# Side-chain requirements of a minibinder against an RNA-binding protein

The starting design is a 92-residue helical minibinder that lies across the β-strands and adjoining loops of an RNA-binding protein, possibly a single domain of it.

Target sequence: MQLLISNLPVDTSNEDVLQLLTEQLGAPAPVEVKVEAGDAGRNAIAYIRYPADTPATLGKVLDDKISGLHYKGHDLDAAVTHNFKD

Starting binder sequence: SIKVKDLRSEDDVLAYVKDKIESFRGHFTDELIESFLNLIRSAFEKGREEGFRRALEILVEDGRKFAKGLPKKYRHARVQLRAILDKIEKLI

This is the structural model for those sequences.
Amino acid sequence: MQLLISNLPVDTSNEDVLQLLTEQLGAPAPVEVKVEAGDAGRNAIAYIRYPADTPATLGKVLDDKISGLHYKGHDLDAAVTHNFKD
Amino acid sequence: SIKVKDLRSEDDVLAYVKDKIESFRGHFTDELIESFLNLIRSAFEKGREEGFRRALEILVEDGRKFAKGLPKKYRHARVQLRAILDKIEKLI
């Protein structure tokens, strides 16, 4: 399972996203977190990967918790994807 | 899987976008997909005289406006379209 989080602050680190997921939202630790510049460098997007056998209910819970969440002055959006790659 | 670095034409971009939308399991209606594909075609028409890179610039600019204007029921598609546009922008 892959989760995308958009509209993060531009200076968001991988560790910030990990803390958001595990400490603030109580989610299991993901296998991978990759933060890239988004929207012409005005914000950041995180690509989060969970194991392939992750229950579909985790994706829905995280999407519901993150979409519309106010985080460091930004309203976040999220989407669950199967395997978004370049 | 189609890689952004390999895009050379309107048809390549259309194929790339279709491939990436398939990875976003059921967030798109057929009408929304077709609207975005038409936006791509329009960007290439607008940039035809100036070349591929200019068409991509128009696509990214117009695509971001399109995504921002989507109704709340399409919030997941908005995230996905922004991610696609961010990848395409790296070619510019």

All structures and outcomes here are computed rather than measured.

Binder helix 4 forms the centre of the interface. Its Val79 rests on target Leu4, Ser6 and Asp77 to Ala79, while its His76, Arg78, Lys87 and Lys90 engage surrounding carboxylates. Helix 1 follows the target's C-terminal tail, including Phe84, and helix 3 reaches the target loop bearing Asp39. Each variant is built on, and compared with, the best binder so far, termed the template.

## 1. p.His27Phe/p.Asp86Glu

The pair p.His27Phe/p.Asp86Glu is predicted to underperform the template by a wide margin. Binder His27 and Asp86 originally hydrogen-bond to the backbone of target Val80 and Asp39, respectively, whereas the variant cannot be placed reliably. Phenylalanine lacks histidine's polar nitrogens and glutamate displaces the carboxylate, so either could be responsible.

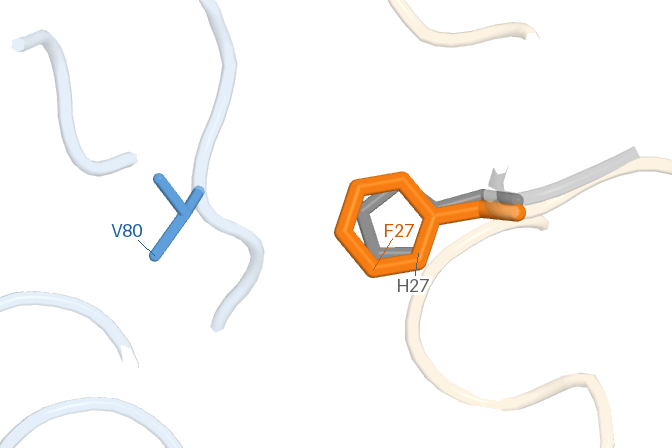
p.His27Phe overlaid on the template pose near target Val80, with the old side chain gray, the new one orange and target residues blue. In every panel, a dashed line is a polar contact in that particular model; the description keeps to bonds found in a majority of the models.

## 2. p.Gln80Val

Carrying p.Gln80Val, the binder is expected to attach less firmly. Its Gln80 lies against target Ala79, and with the shorter, branched valine no dependable binding mode emerges. Valine may fit poorly in these surroundings.

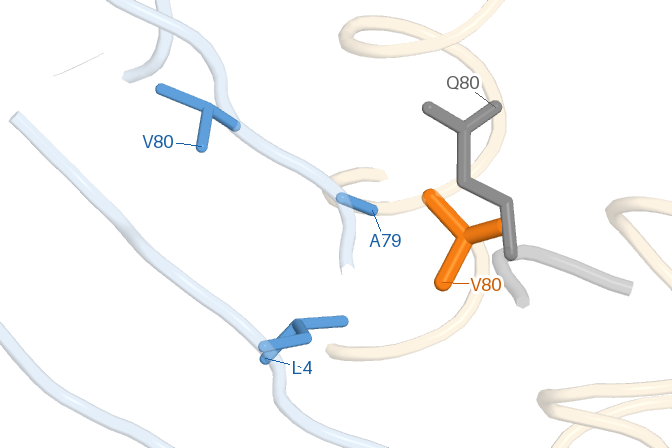
p.Gln80Val with target Leu4, Ala79 and Val80.

## 3. p.Lys20Tyr/p.Lys90Phe

The p.Lys20Tyr/p.Lys90Phe variant seems, in prediction, to bind far less strongly. In the template, Lys20 contacts target Phe84 and the Lys85 backbone, and Lys90 pairs with target Glu36. The variant's position is uncertain, but removing two positive charges is plausibly costly against this acidic target.

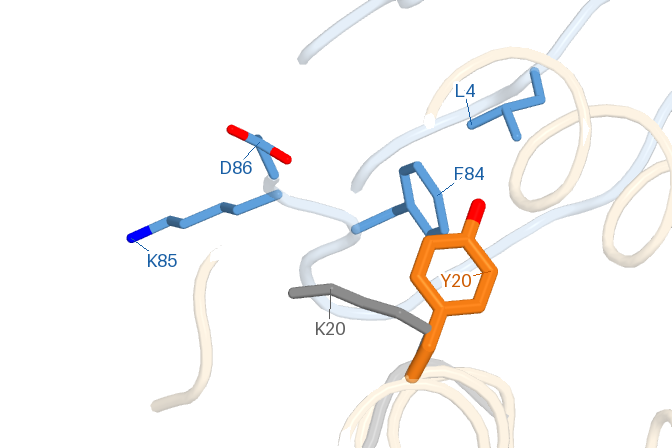
p.Lys20Tyr overlaid on the template pose near target Phe84 and Lys85.

## 4. p.Ser1Lys

As modelled, p.Ser1Lys makes the design bind worse. Binder Ser1 has no persistent contact with the target and the variant has no reliable placement, so contacts leave this result unexplained.

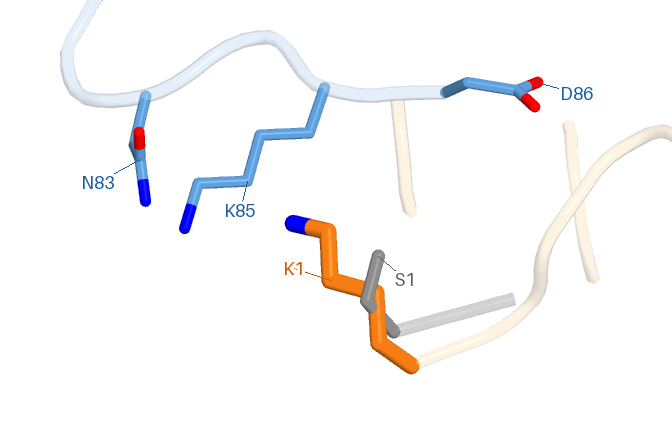
p.Ser1Lys overlaid on the template pose near target Asn83, Lys85 and Asp86.

## 5. p.Lys3Arg

The computed effect of p.Lys3Arg on binding is about neutral. Both cationic side chains merely graze target Asp86. Binder Ser23 and His27 each lose a hydrogen bond to the target backbone without evident cost, and the template is retained.

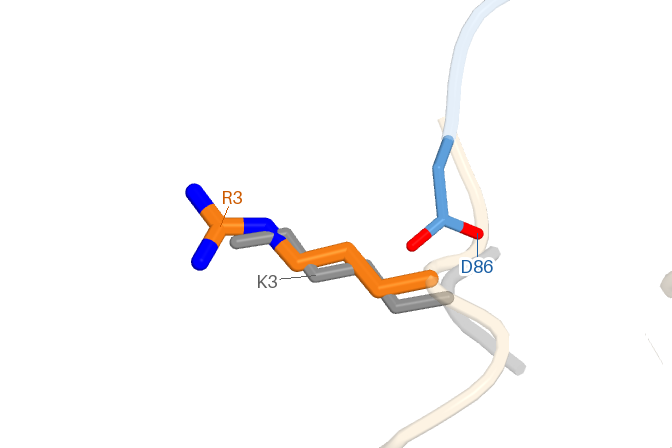
p.Lys3Arg beside target Asp86.

## 6. p.Asp86Gly

Taken alone, p.Asp86Gly is predicted to loosen binding greatly. Binder Asp86 leans on target Gly38 and bonds to the Asp39 backbone, while the glycine variant yields no trustworthy complex. Glycine removes the contacting side chain and may also destabilise helix 4.

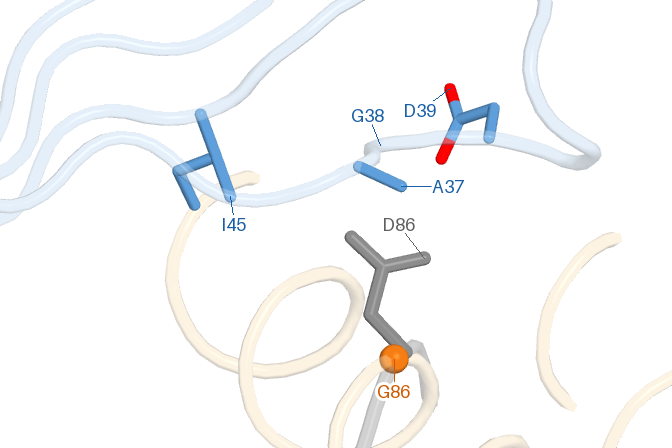
p.Asp86Gly with target Gly38, Asp39 and Ile45.

## 7. p.Glu89Asn/p.Lys90Glu

The combination p.Glu89Asn/p.Lys90Glu ranks below the template in predicted binding. Binder Glu89 originally touches target Ala40, and binder Lys90 forms a salt bridge with target Glu36. Charge reversal could make that pair repulsive, although the new geometry is uncertain and neither substitution is tested alone.

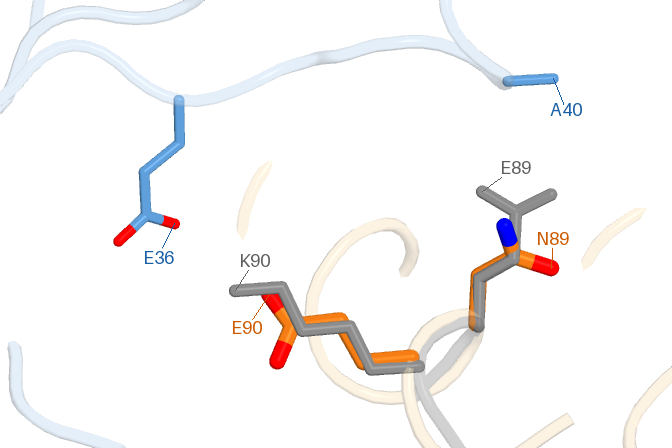
p.Glu89Asn/p.Lys90Glu overlaid on the template pose near target Glu36 and Ala40.

## 8. p.Arg64Asn

With p.Arg64Asn, the binder is expected to hold much less firmly. Its Arg64 lies along target Asp39 and Ala40, pairing with the aspartate. The variant has no well-defined docking, perhaps because asparagine is too short to reach this loop.

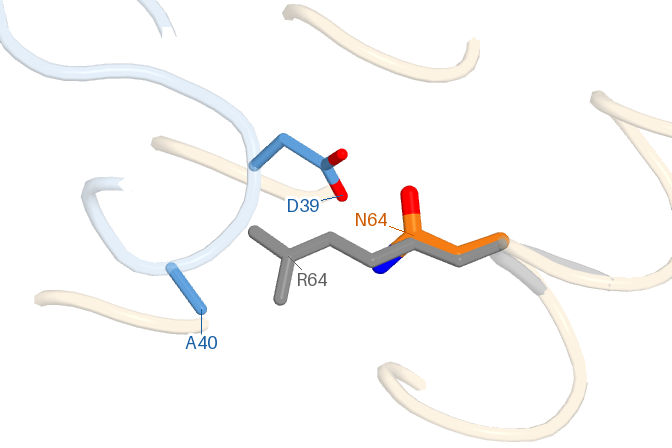
p.Arg64Asn overlaid on the template pose near target Asp39 and Ala40.

## 9. p.Ser23Ala

The p.Ser23Ala variant appears in the models to bind far more weakly. Binder Ser23 bonds to target Thr81 and His82 through its backbone, which alanine retains. These contacts therefore do not explain why the variant lacks a reliable pose.

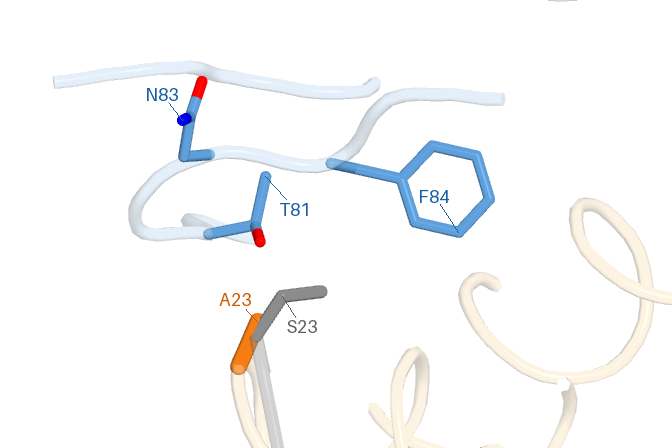
p.Ser23Ala overlaid on the template pose near target Thr81, Asn83 and Phe84.

## 10. p.Ser23Asp/p.Lys90His

Introducing p.Ser23Asp/p.Lys90His makes predicted binding much worse. Aspartate adds charge where the binder meets target Thr81 and His82, and the mostly neutral histidine probably cannot sustain the salt bridge to target Glu36. The complex is poorly defined, and the two effects cannot be separated.

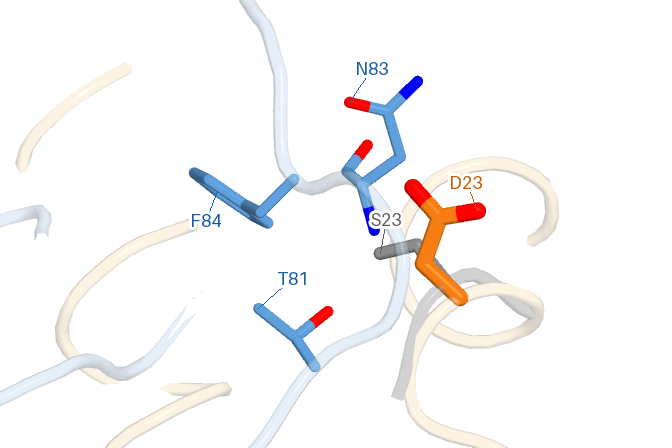
p.Ser23Asp overlaid on the template pose near target Thr81, Asn83 and Phe84.

## 11. p.Tyr16Asn

The modelled effect of p.Tyr16Asn is strongly detrimental. Binder Tyr16 only brushes target Asp86, too little to explain why the variant cannot be confidently docked. The ring may instead support the binder's own fold.

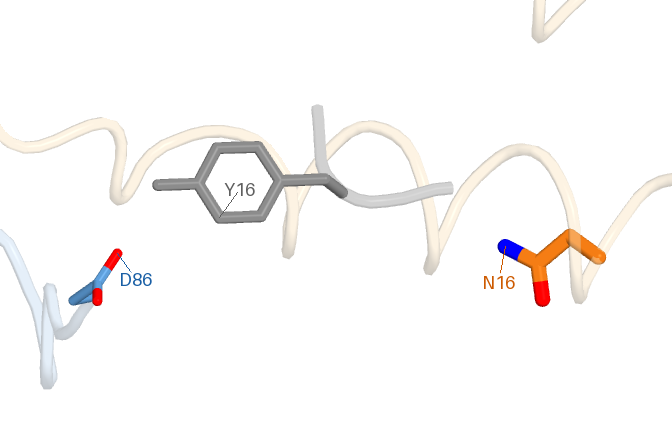
p.Tyr16Asn overlaid on the template pose near target Asp86.

## 12. p.Phe24Asn

On its own, p.Phe24Asn may well tighten binding, according to the prediction, and this variant becomes the template. Binder Phe24 sits against target Leu4, Thr81 and Phe84, whereas asparagine hydrogen-bonds to target Thr81 and the His82 backbone. A small amide apparently suits this polar stretch of the tail.

Elsewhere, binder Lys20 gains a bond to the target Asn83 backbone, and binder Arg75 engages target Asp63 and Ser67. Binder Ser23 and Arg25 each give up a contact with target His82, and binder Val79 leaves target Ser6.

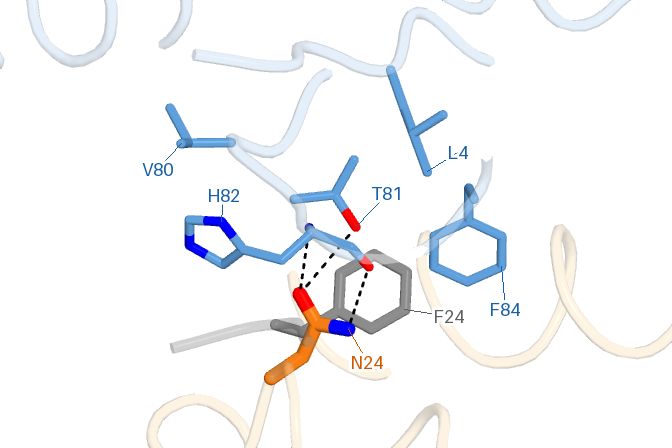
p.Phe24Asn with target Leu4, Thr81, His82 and Phe84.

## 13. p.Gln80Val

On this background, p.Gln80Val far outperforms the template in predicted binding and is carried forward. Binder Gln80, here bonded to the backbone of target Val80, gives way to a valine that meets the ring of target Phe84.

The same substitution is unfavourable in variant 2, which differs only at position 24. Removing the bulky binder Phe24 plausibly lets valine take over the nonpolar contact with that ring. A rejected substitution can thus merit retesting once a neighbour changes.

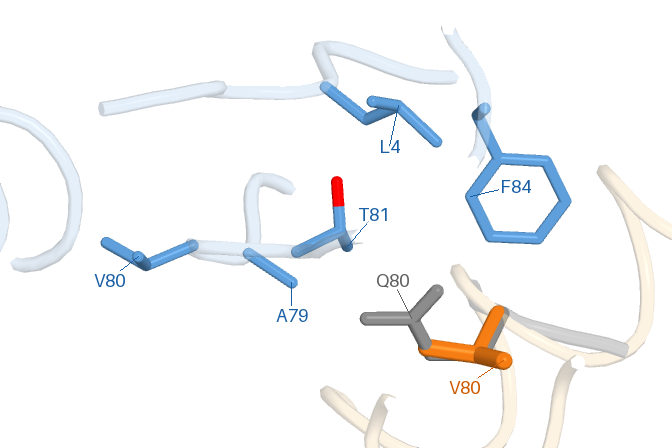
p.Gln80Val with target Leu4, Val80 and Phe84.

## 14. p.Glu89Phe

Bearing p.Glu89Phe, the binder is expected to attach about as firmly, and the template stands. Either side chain rests on target Ala40, although binder Arg64 loses its own contact there. Charge at position 89 seems to matter little.

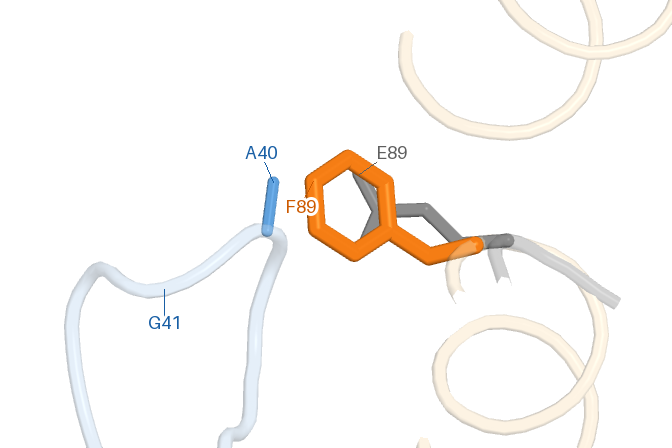
p.Glu89Phe beside target Ala40 and Gly41.

## 15. p.Asn24Leu

It seems from the models that the p.Asn24Leu variant binds far less strongly. Leucine cannot reproduce the bond to the target His82 backbone and scarcely reaches target Thr81. Binder Asp19, Lys20 and Ser23 also lose contacts with target Asn83, suggesting that Asn24 aligns the tail along helix 1.

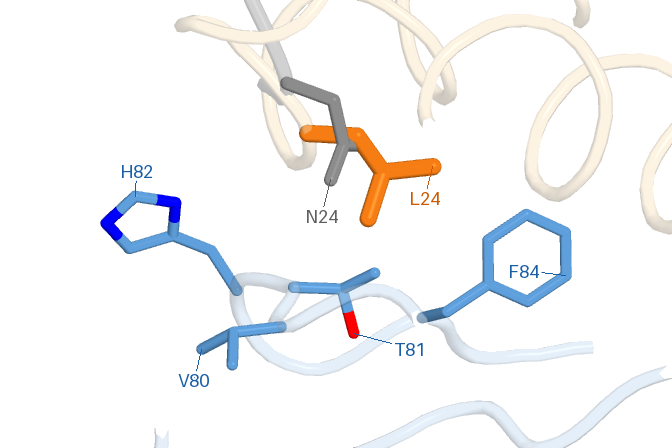
p.Asn24Leu with target Thr81, His82 and Phe84.

## 16. p.Arg75Glu/p.Arg78Met

Together, p.Arg75Glu/p.Arg78Met make computed binding far worse. In the template, Arg78 pairs with target Asp77, while Arg75 only skims target Asp63, Ser67 and Asp77. No reliable arrangement is found for the variant, consistent with losing a salt bridge and bringing negative charge to an acidic patch.

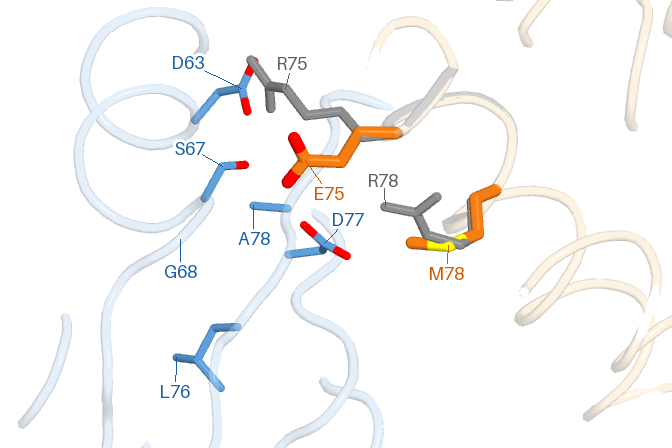
p.Arg75Glu/p.Arg78Met overlaid on the template pose near target Asp63, Ser67 and Asp77.

## 17. p.Arg64Tyr/p.Asp86Gln

The predicted effect of p.Arg64Tyr/p.Asp86Gln is favourable, and both substitutions enter the template. Binder Tyr64 still reaches target Asp39, bonding to its backbone in place of the salt bridge. Binder Gln86 trades the loop contacts of aspartate for the target strands, lying against Glu36 and Ile45 and hydrogen-bonding to Tyr47.

Binder Arg82 now pairs with target Asp39, and both it and binder Val79 gain contact with target Ser6. Binder Lys87 loses its bridge to target Glu36, and binder Glu89 its packing against target Ala40. Broader coverage of the strands may explain the gain, but neither substitution can be credited alone.

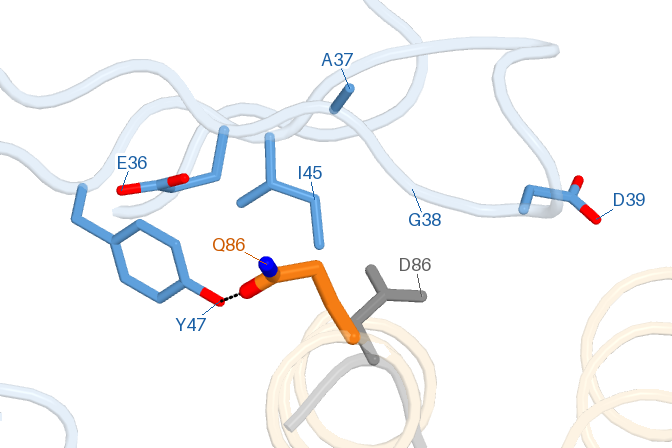
p.Asp86Gln with target Glu36, Asp39, Ile45 and Tyr47.

## 18. p.Arg82Leu

By itself, p.Arg82Leu may well leave modelled binding about as tight, so the template is unchanged. Binder Arg82 bonds to target Ser6, Asn43 and Asp39, whereas leucine makes only glancing contact with target Ser6 and Ile45. Other interactions may compensate: binder Gln86 bonds to the target Glu36 backbone, and binder Lys68 pairs with target Asp39, albeit near the like-charged target Arg42.

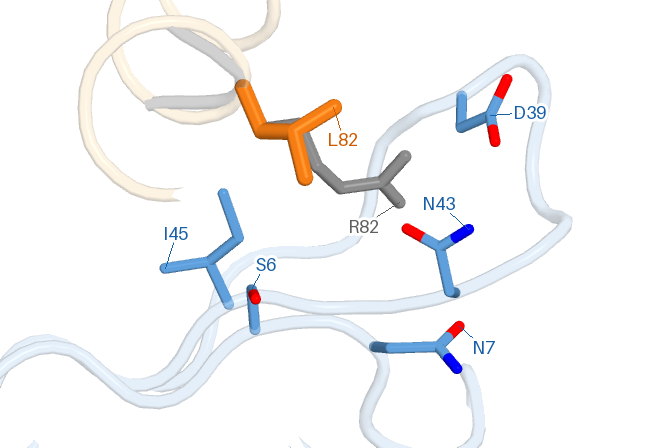
p.Arg82Leu with target Ser6, Asp39, Asn43 and Ile45.

## 19. p.Ala83Leu

The substitution p.Ala83Leu falls far short of the template in predicted binding. Binder Ala83 fits against target Tyr47 and Phe84, while leucine contacts target Leu4 and Phe84. Although binder Asn24 and Gln86 gain contacts, binder Tyr64 loses its bond to target Asp39, and binder Val79 and Arg82 lose their interactions with target Ser6. The added bulk probably shifts helix 4.

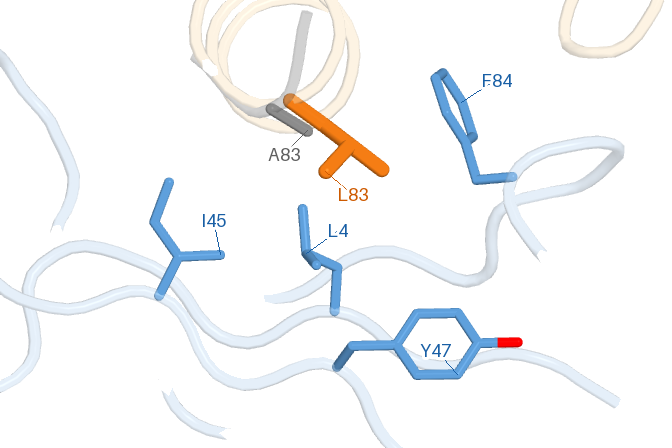
p.Ala83Leu with target Leu4, Ile45, Tyr47 and Phe84.

## The resulting design and the target's preferences

The best design is variant 17, which carries p.Phe24Asn/p.Arg64Tyr/p.Gln80Val/p.Asp86Gln. Its interface is confidently modelled, and its predicted binding is far better than that of the starting design.

Final binder sequence: SIKVKDLRSEDDVLAYVKDKIESNRGHFTDELIESFLNLIRSAFEKGREEGFRRALEILVEDGYKFAKGLPKKYRHARVVLRAILQKIEKLI

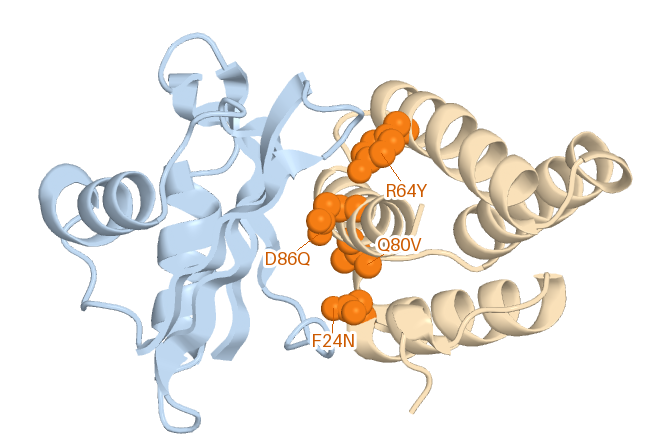
The final complex, with the target pale blue, the binder pale orange and side chains that differ from the start as orange spheres.

The predictions favour a compact nonpolar centre on binder helix 4, with Val79 on the strands and Val80, Ala83 and Ile84 around target Phe84. Valine at 80 is favoured alongside binder Asn24, which joins Asp19, Lys20 and Ser23 in hydrogen-bonding to the target's tail. At the rim, they favour cationic binder Arg78 and Lys90 opposite target Asp77 and Glu36, and the long, neutral hydrogen-bonding pair of binder Tyr64 and Gln86. Binder positions 82 and 89 tolerate the nonpolar replacements tried.

On the binder, the predictions argue against bulk at 83, large hydrophobes at 24, a short side chain at 64, glycine at 86, replacing Tyr16 or Ser23, and stripping positive charge from the 75/78 pair or position 90.